Designing a minibinder against a C-type lectin domain-containing protein

The target is a C-type lectin domain-containing protein.

Target sequence: MAVWPFYLSLCLLLTLGASEEMHSQRDGNKSCGDCQAGWSAFGCRCFKFFSNSEIWIDAENICQDFDGHLASIHSDEEYVFIQNLIRYTTHEPTRAWIGGHDAVHEGAWLWSDGSKFNYQIWFSGEPNDDGNEDCLEMNFANGNWNDRKCYETAAFCLNSHTHH

Starting binder: NAEFERKFANAFAMLEEYFAQFEEERKGVEVSPEIERIYQEVLEQVPITRAKVDEALRSGAPDDVLRDLLWTLIRFAIRLYAIIQALKKAKQ

The two are predicted to dock like this:
Amino acid sequence: MAVWPFYLSLCLLLTLGASEEMHSQRDGNKSCGDCQAGWSAFGCRCFKFFSNSEIWIDAENICQDFDGHLASIHSDEEYVFIQNLIRYTTHEPTRAWIGGHDAVHEGAWLWSDGSKFNYQIWFSGEPNDDGNEDCLEMNFANGNWNDRKCYETAAFCLNSHTHH
Amino acid sequence: NAEFERKFANAFAMLEEYFAQFEEERKGVEVSPEIERIYQEVLEQVPITRAKVDEALRSGAPDDVLRDLLWTLIRFAIRLYAIIQALKKAKQ
Repeated sequence: MAVWPFYLSLCLLLTLGASEEMHSQRDGNKSCGDCQAGWSAFGCRCFKFFSNSEIWIDAENICQDFDGHLASIHSDEEYVFIQNLIRYTTHEPTRAWIGGHDAVHEGAWLWSDGSKFNYQIWFSGEPNDDGNEDCLEMNFANGNWNDRKCYETAAFCLNSHTHH
Repeated sequence: NAEFERKFANAFAMLEEYFAQFEEERKGVEVSPEIERIYQEVLEQVPITRAKVDEALRSGAPDDVLRDLLWTLIRFAIRLYAIIQALKKAKQ
């Protein structure tokens, strides 16, 4: 049996499950909605780690149905949360794509979700201006960031916003 | 080899999809000269890169040459994706 229909159906089912949970849990004290089922909340942002290996652009496109992007990171606290999410999921600090790239202008880093690139924690000597390493990987040596060739494969972390 | 041929075919199909998306998204927005320049550069370079891919496959180029060509196509795809997202944000 072809696996394409099963993968698409699984993504759809996960999305529908999140919608039901948010609908059933609403009360007057929440400042944000809930995340989809299987996603973890940090404030009004939702995060999910995917262990399958993909090239950067395929990872960015995999969950278009979730209205999400590869994760942007805006503080130490948010980064620690994402690191803990990965360690809890895989029991190790698994290297992962996040949403950073400088493919448009070398050295000018952008988040794929369009948010301000206002936080960075590069490994010493990175980014190294190799010109061919335009994509951002977390949990490189000592838990920091590295630029990497975008056609290499890695696990990845996505973010989206909470829904009402 | 067959694995690289499949990867190249997938990359070119993605580029064709992104060209179509950019043309659809540009309707109803003023496209900045910088975004237009990036788009035109990719549009010009994709057929040149296709010719290099075709020659590399025909001549039996080593794997590192093929990987570099694939990287070049993926980089074009990311550039197109980025400017498409910029146009979508401008419509919000």

Every structure and every change in binding described here is computed rather than measured.

1. How does a design with Y81→N, in the binder's third helix, bind compared with the starting design? Result: it is predicted to bind about as well. Y81 lies against target I57 and E60 and hydrogen-bonds to E60. The smaller asparagine bonds to target Q64 instead, while binder W71 gains contacts with target N132, D134 and C150. These gains may offset the loss of the ring. The starting design remains the current lead.

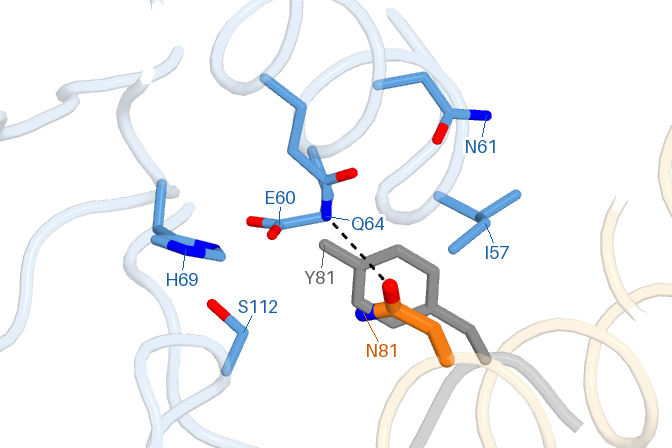
Y81→N is shown with target I57, E60, N61, Q64, H69 and S112, with the old side chain gray, the new one orange and target residues blue. Here and below, any dashes link polar atoms that lie close in one sampled model; only those that persist from model to model count as bonds in the text.

2. Does R79→F, in helix 3, bring about stronger binding than that of the current lead? Result: no, predicted binding weakens. R79 rests on target A103 and hydrogen-bonds to its backbone, a bond that a phenylalanine side chain cannot make. That loss is only a possible cause, because the new design cannot be placed reliably on the target. R79 stays.

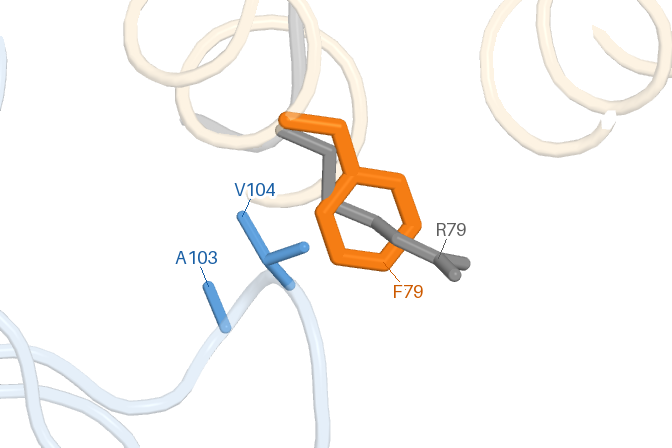
R79→F is shown with target A103 and V104.

3. Would swapping the current lead for a design with E34→K, in helix 2, improve the binder? Result: no, it is predicted to be a lateral move. E34 hydrogen-bonds to target H105, whereas the oppositely charged lysine finds no lasting partner on the target. The bond therefore seems dispensable. The lead is unchanged.

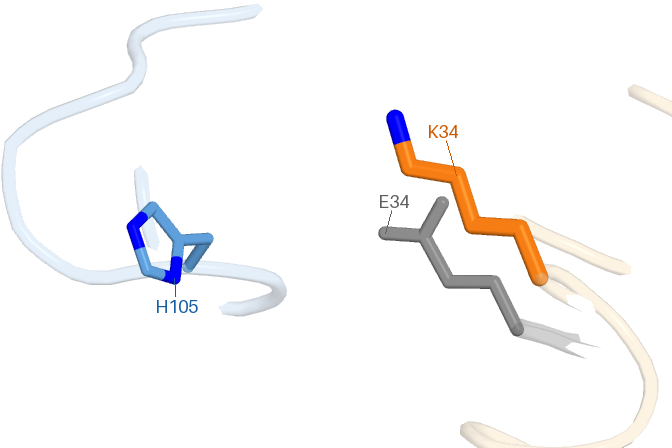
E34→K is shown with target H105.

4. Is binding worse or better with R67→M, in helix 3? Result: neither, as modelled binding is about the same. Both side chains lie against target Y151, which suggests that this ring needs a nonpolar surface, such as arginine's stem, more than a positive charge. The lead keeps R67.

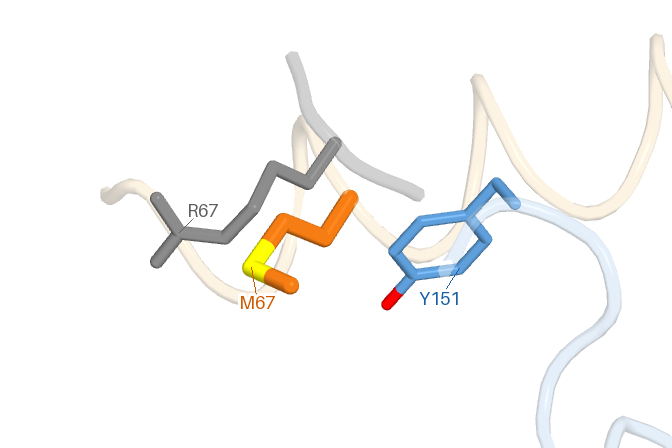
R67→M is shown with target Y151.

5. Do I38→K in helix 2, with R75→K and K89→E in helix 3, make the binder stick better? Result: no, they make predicted binding worse. In the current lead, I38 grazes target V104 and H105, R75 forms a salt bridge with target D134, and K89 hydrogen-bonds to the backbone of target G114. The substitutions add a charge at 38, shorten the positive side chain at 75 and reverse the charge at 89. No dependable model of the complex emerges, and this design alone cannot assign blame. None is kept.

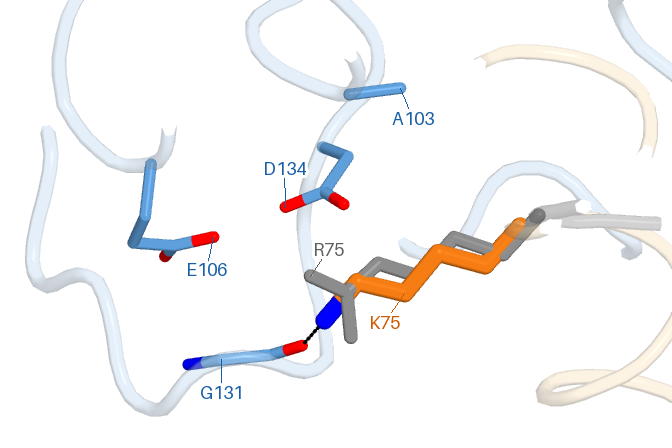
R75→K is shown with target A103, E106, G131 and D134.

6. How does a design with I38→K alone compare with the current lead? Result: it is predicted to bind more weakly. Losing isoleucine's faint contact with target V104 and H105 hardly explains this, and the new binding arrangement is uncertain. Perhaps a charge here disturbs the packing of the binder's own helices. This substitution could account for the previous setback, though that does not clear the other two. I38 stays.

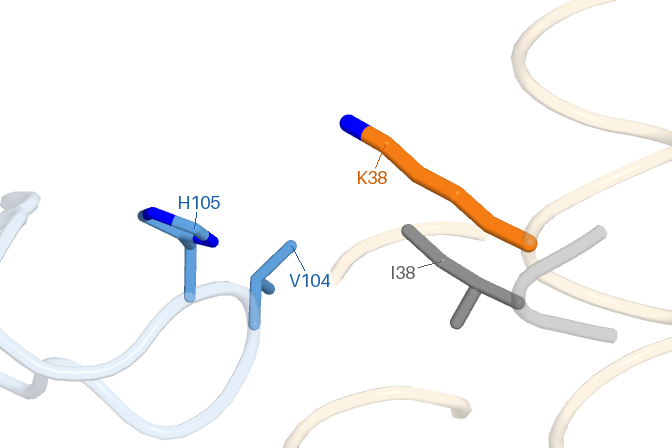
I38→K is shown with target V104 and H105.

7. Does R79→N bring about stronger binding than that of the current lead? Result: no, predicted binding roughly matches it. Arginine touches target A103 and bonds to its backbone, and asparagine does both with neighboring V104. Unlike phenylalanine, it preserves a hydrogen bond to this target loop, which may matter more than charge. The lead keeps R79.

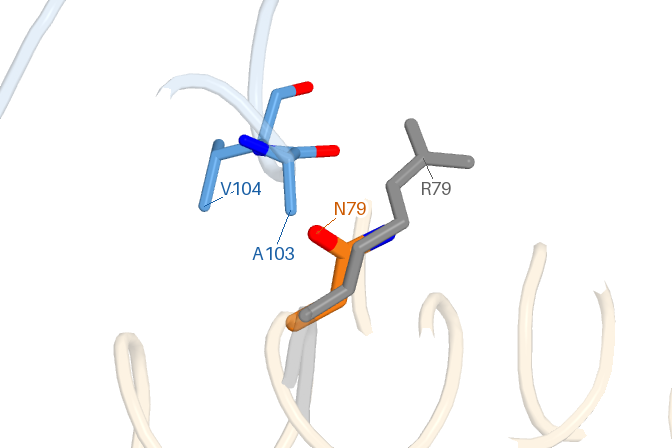
R79→N is shown with target A103 and V104.

8. Would swapping the current lead for a design with K89→R, near the end of helix 3, improve the binder? Result: yes, an improvement is predicted. Lysine hydrogen-bonds to the backbone of target G114. Arginine lies against G114 and bonds to the backbones of target S112 and D113. Its broad guanidinium group carries several hydrogen-bond donors, which probably suits the loop's exposed carbonyls. This design becomes the current lead.

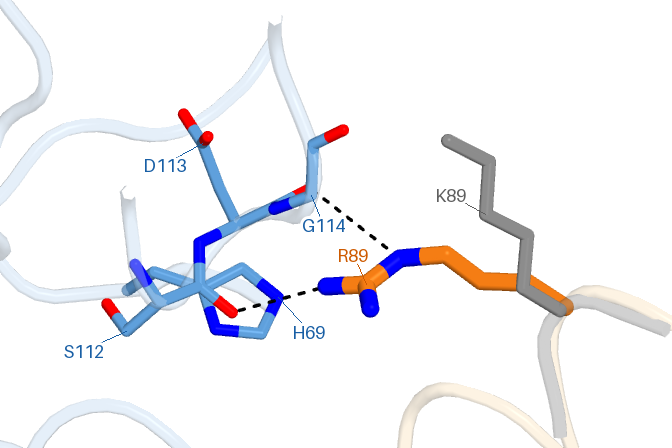
K89→R is shown with target H69, S112, D113 and G114.

9. Is binding worse or better with I74→N, I78→R and Y81→F, all in helix 3? Result: far worse, by prediction. In the current lead, I74 contacts target I55, I57 and C150, while I78 nestles among target W56, I57, H101, A103 and C150. Polar and charged replacements probably fit this largely nonpolar patch poorly, and F81 lacks the hydroxyl that bonds to target E60. The new complex cannot be modelled with confidence, and the three effects cannot be separated. All three are dropped.

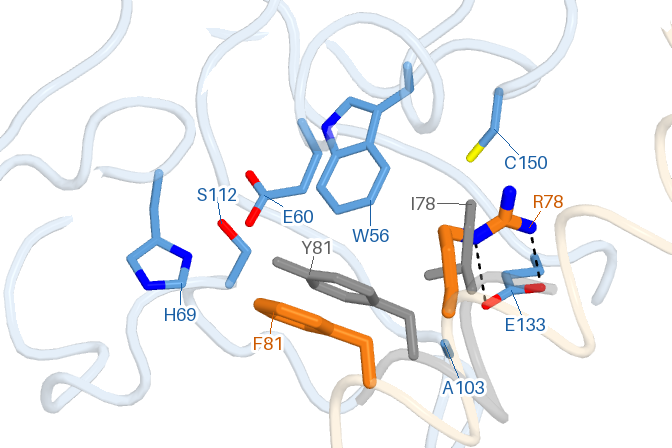
I78→R and Y81→F are shown with target W56, E60, H69, A103, S112, E133 and C150.

10. Does R79→L make the binder stick better to the target? Result: no, it makes predicted binding worse. Leucine still touches target A103 and V104 but loses the bond to the A103 backbone, and binder E34 loses its bond to target H105. With phenylalanine also worse and asparagine tolerated, position 79 appears to need a hydrogen-bonding side chain. R79 stays.

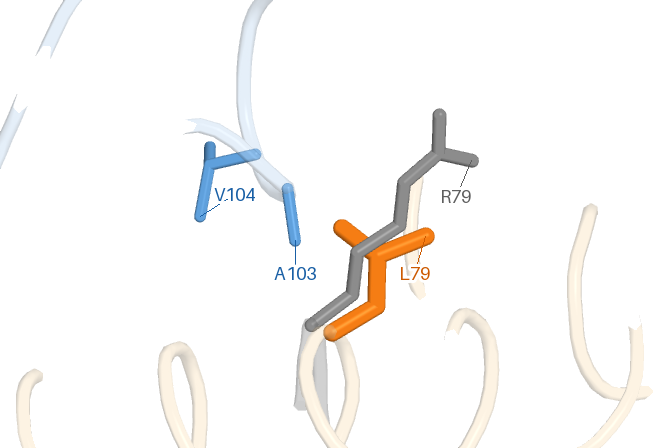
R79→L is shown with target A103 and V104.

11. How does a design with W71→N, in helix 3, bind compared with the current lead? Result: it is predicted to bind far more tightly. Tryptophan presses against target N132, K149 and Y151 and bonds to the N132 backbone. Asparagine keeps that bond and the Y151 contact, while binder Y18 gains packing against target I57, and binder R75 against target D134. Removing the bulky ring may let the binder seat better, although the contacts alone do not explain so large a gain. This design, which also carries R89, becomes the current lead.

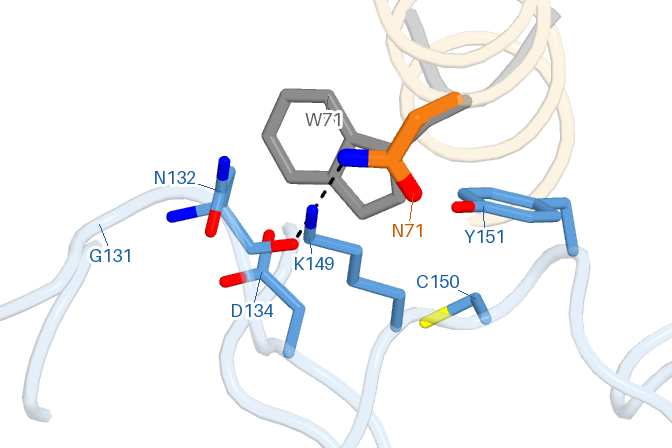
W71→N is shown with target G131, N132, D134, K149, C150 and Y151.

12. Does N71→Q bring about stronger binding than that of the current lead? Result: no, computed binding is about equal. The longer amide keeps asparagine's contacts, adds bonds to target D134 and the C150 backbone, and touches K149 and C150. Binder I74 reaches target Y151, and binder R75 shifts its packing from target D134 to A103. Extra contacts need not improve a design, and either amide seems to suit this site. N71 stays.

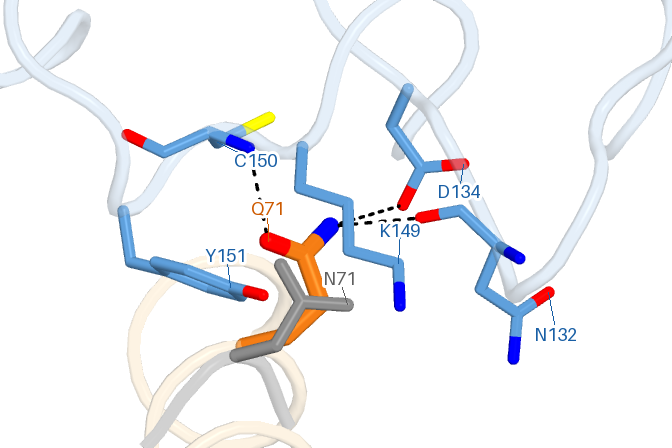
N71→Q is shown with target N132, D134, K149, C150 and Y151.

13. Would swapping the current lead for a design with I78→F improve the binder? Result: no, a large setback is predicted. I78 fills the space among target W56, I57, H101, A103 and C150. Phenylalanine is also nonpolar, so its larger, rigid ring is the likely problem, though there is no trustworthy structure to confirm a clash. I78 stays.

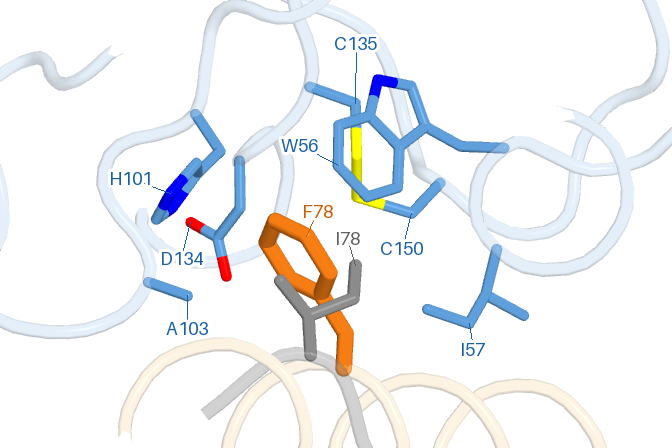
I78→F is shown with target W56, I57, H101, A103, D134, C135 and C150.

14. Is binding worse or better with Y18→D, in helix 1? Result: it is predicted to be worse. Y18 leans on target I57 and hydrogen-bonds to target N61. Aspartate holds neither contact, probably because it is too short, and its charge may be unwelcome near this acidic target helix. A new bond from binder R75 to target N132 apparently does not compensate. Y18 stays.

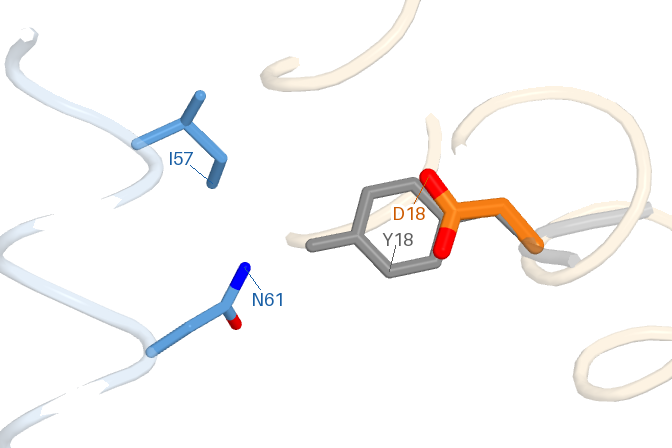
Y18→D is shown with target I57 and N61.

15. Do N10→H in helix 1, with R67→L and R75→I in helix 3, make the binder stick better? Result: yes, they improve predicted binding. N10 has no stable target contact, whereas histidine touches target D58 and hydrogen-bonds to it. L67 preserves the packing against target Y151. I75 gives up arginine's salt bridge with target D134 and its bond to the G131 backbone, and sits against target A103, D134 and C150. The added polar contact and the nonpolar packing may both help, but no single substitution can take the credit. All three are kept.

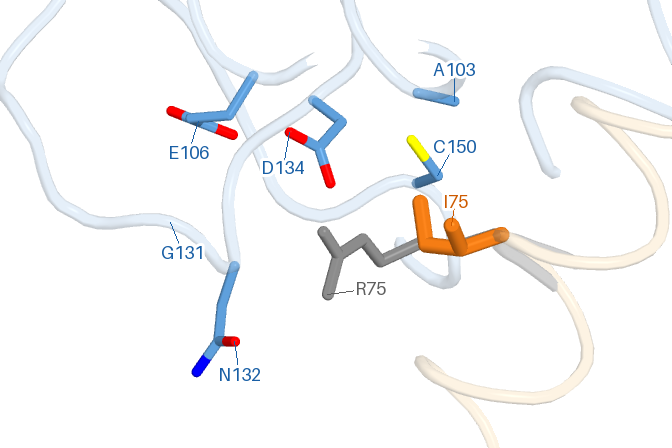
R75→I is shown with target A103, E106, G131, N132, D134 and C150.

The best design overall combines N10→H, R67→L, W71→N, R75→I and K89→R. Its interface is modelled with confidence, and it is predicted to bind far better than the starting design.

Final binder: NAEFERKFAHAFAMLEEYFAQFEEERKGVEVSPEIERIYQEVLEQVPITRAKVDEALRSGAPDDVLLDLLNTLIIFAIRLYAIIQALKRAKQ

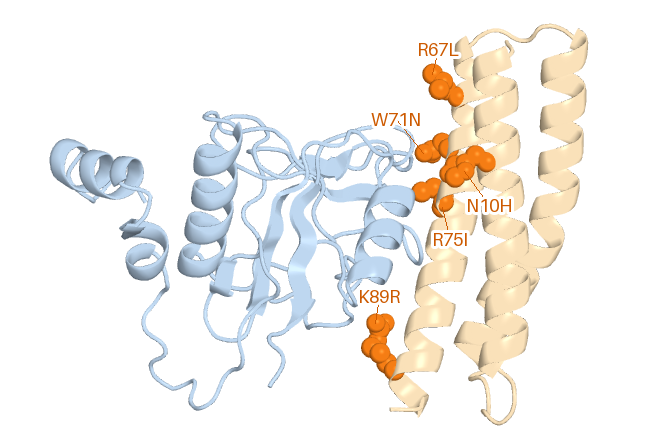
The final complex is shown with the target pale blue, the binder pale orange and the side chains that differ from the start as orange spheres.

The predictions favor a binder whose third helix lays compact nonpolar side chains on the target, with I78 in the patch formed by target W56, I57, H101, A103 and C150, and I74 beside it. The best design extends this surface with I75, and with L67 and L70 against target Y151, although I75 and L67 are tested only as part of a group. From helix 1, M14 and Y18 cover target I57, Y18 bonds to target N61, and H10, from that same group, reaches target D58.

Around this core, the predictions favor side chains that hydrogen-bond to the backbone of target loops: asparagine or glutamine at binder position 71, arginine or asparagine at 79, and arginine at 89. Positions 34, 67 and 81 tolerate the single substitutions tried. The models argue against bulky rings at 71 or 78, nonpolar side chains at 79, aspartate at 18 and lysine at 38.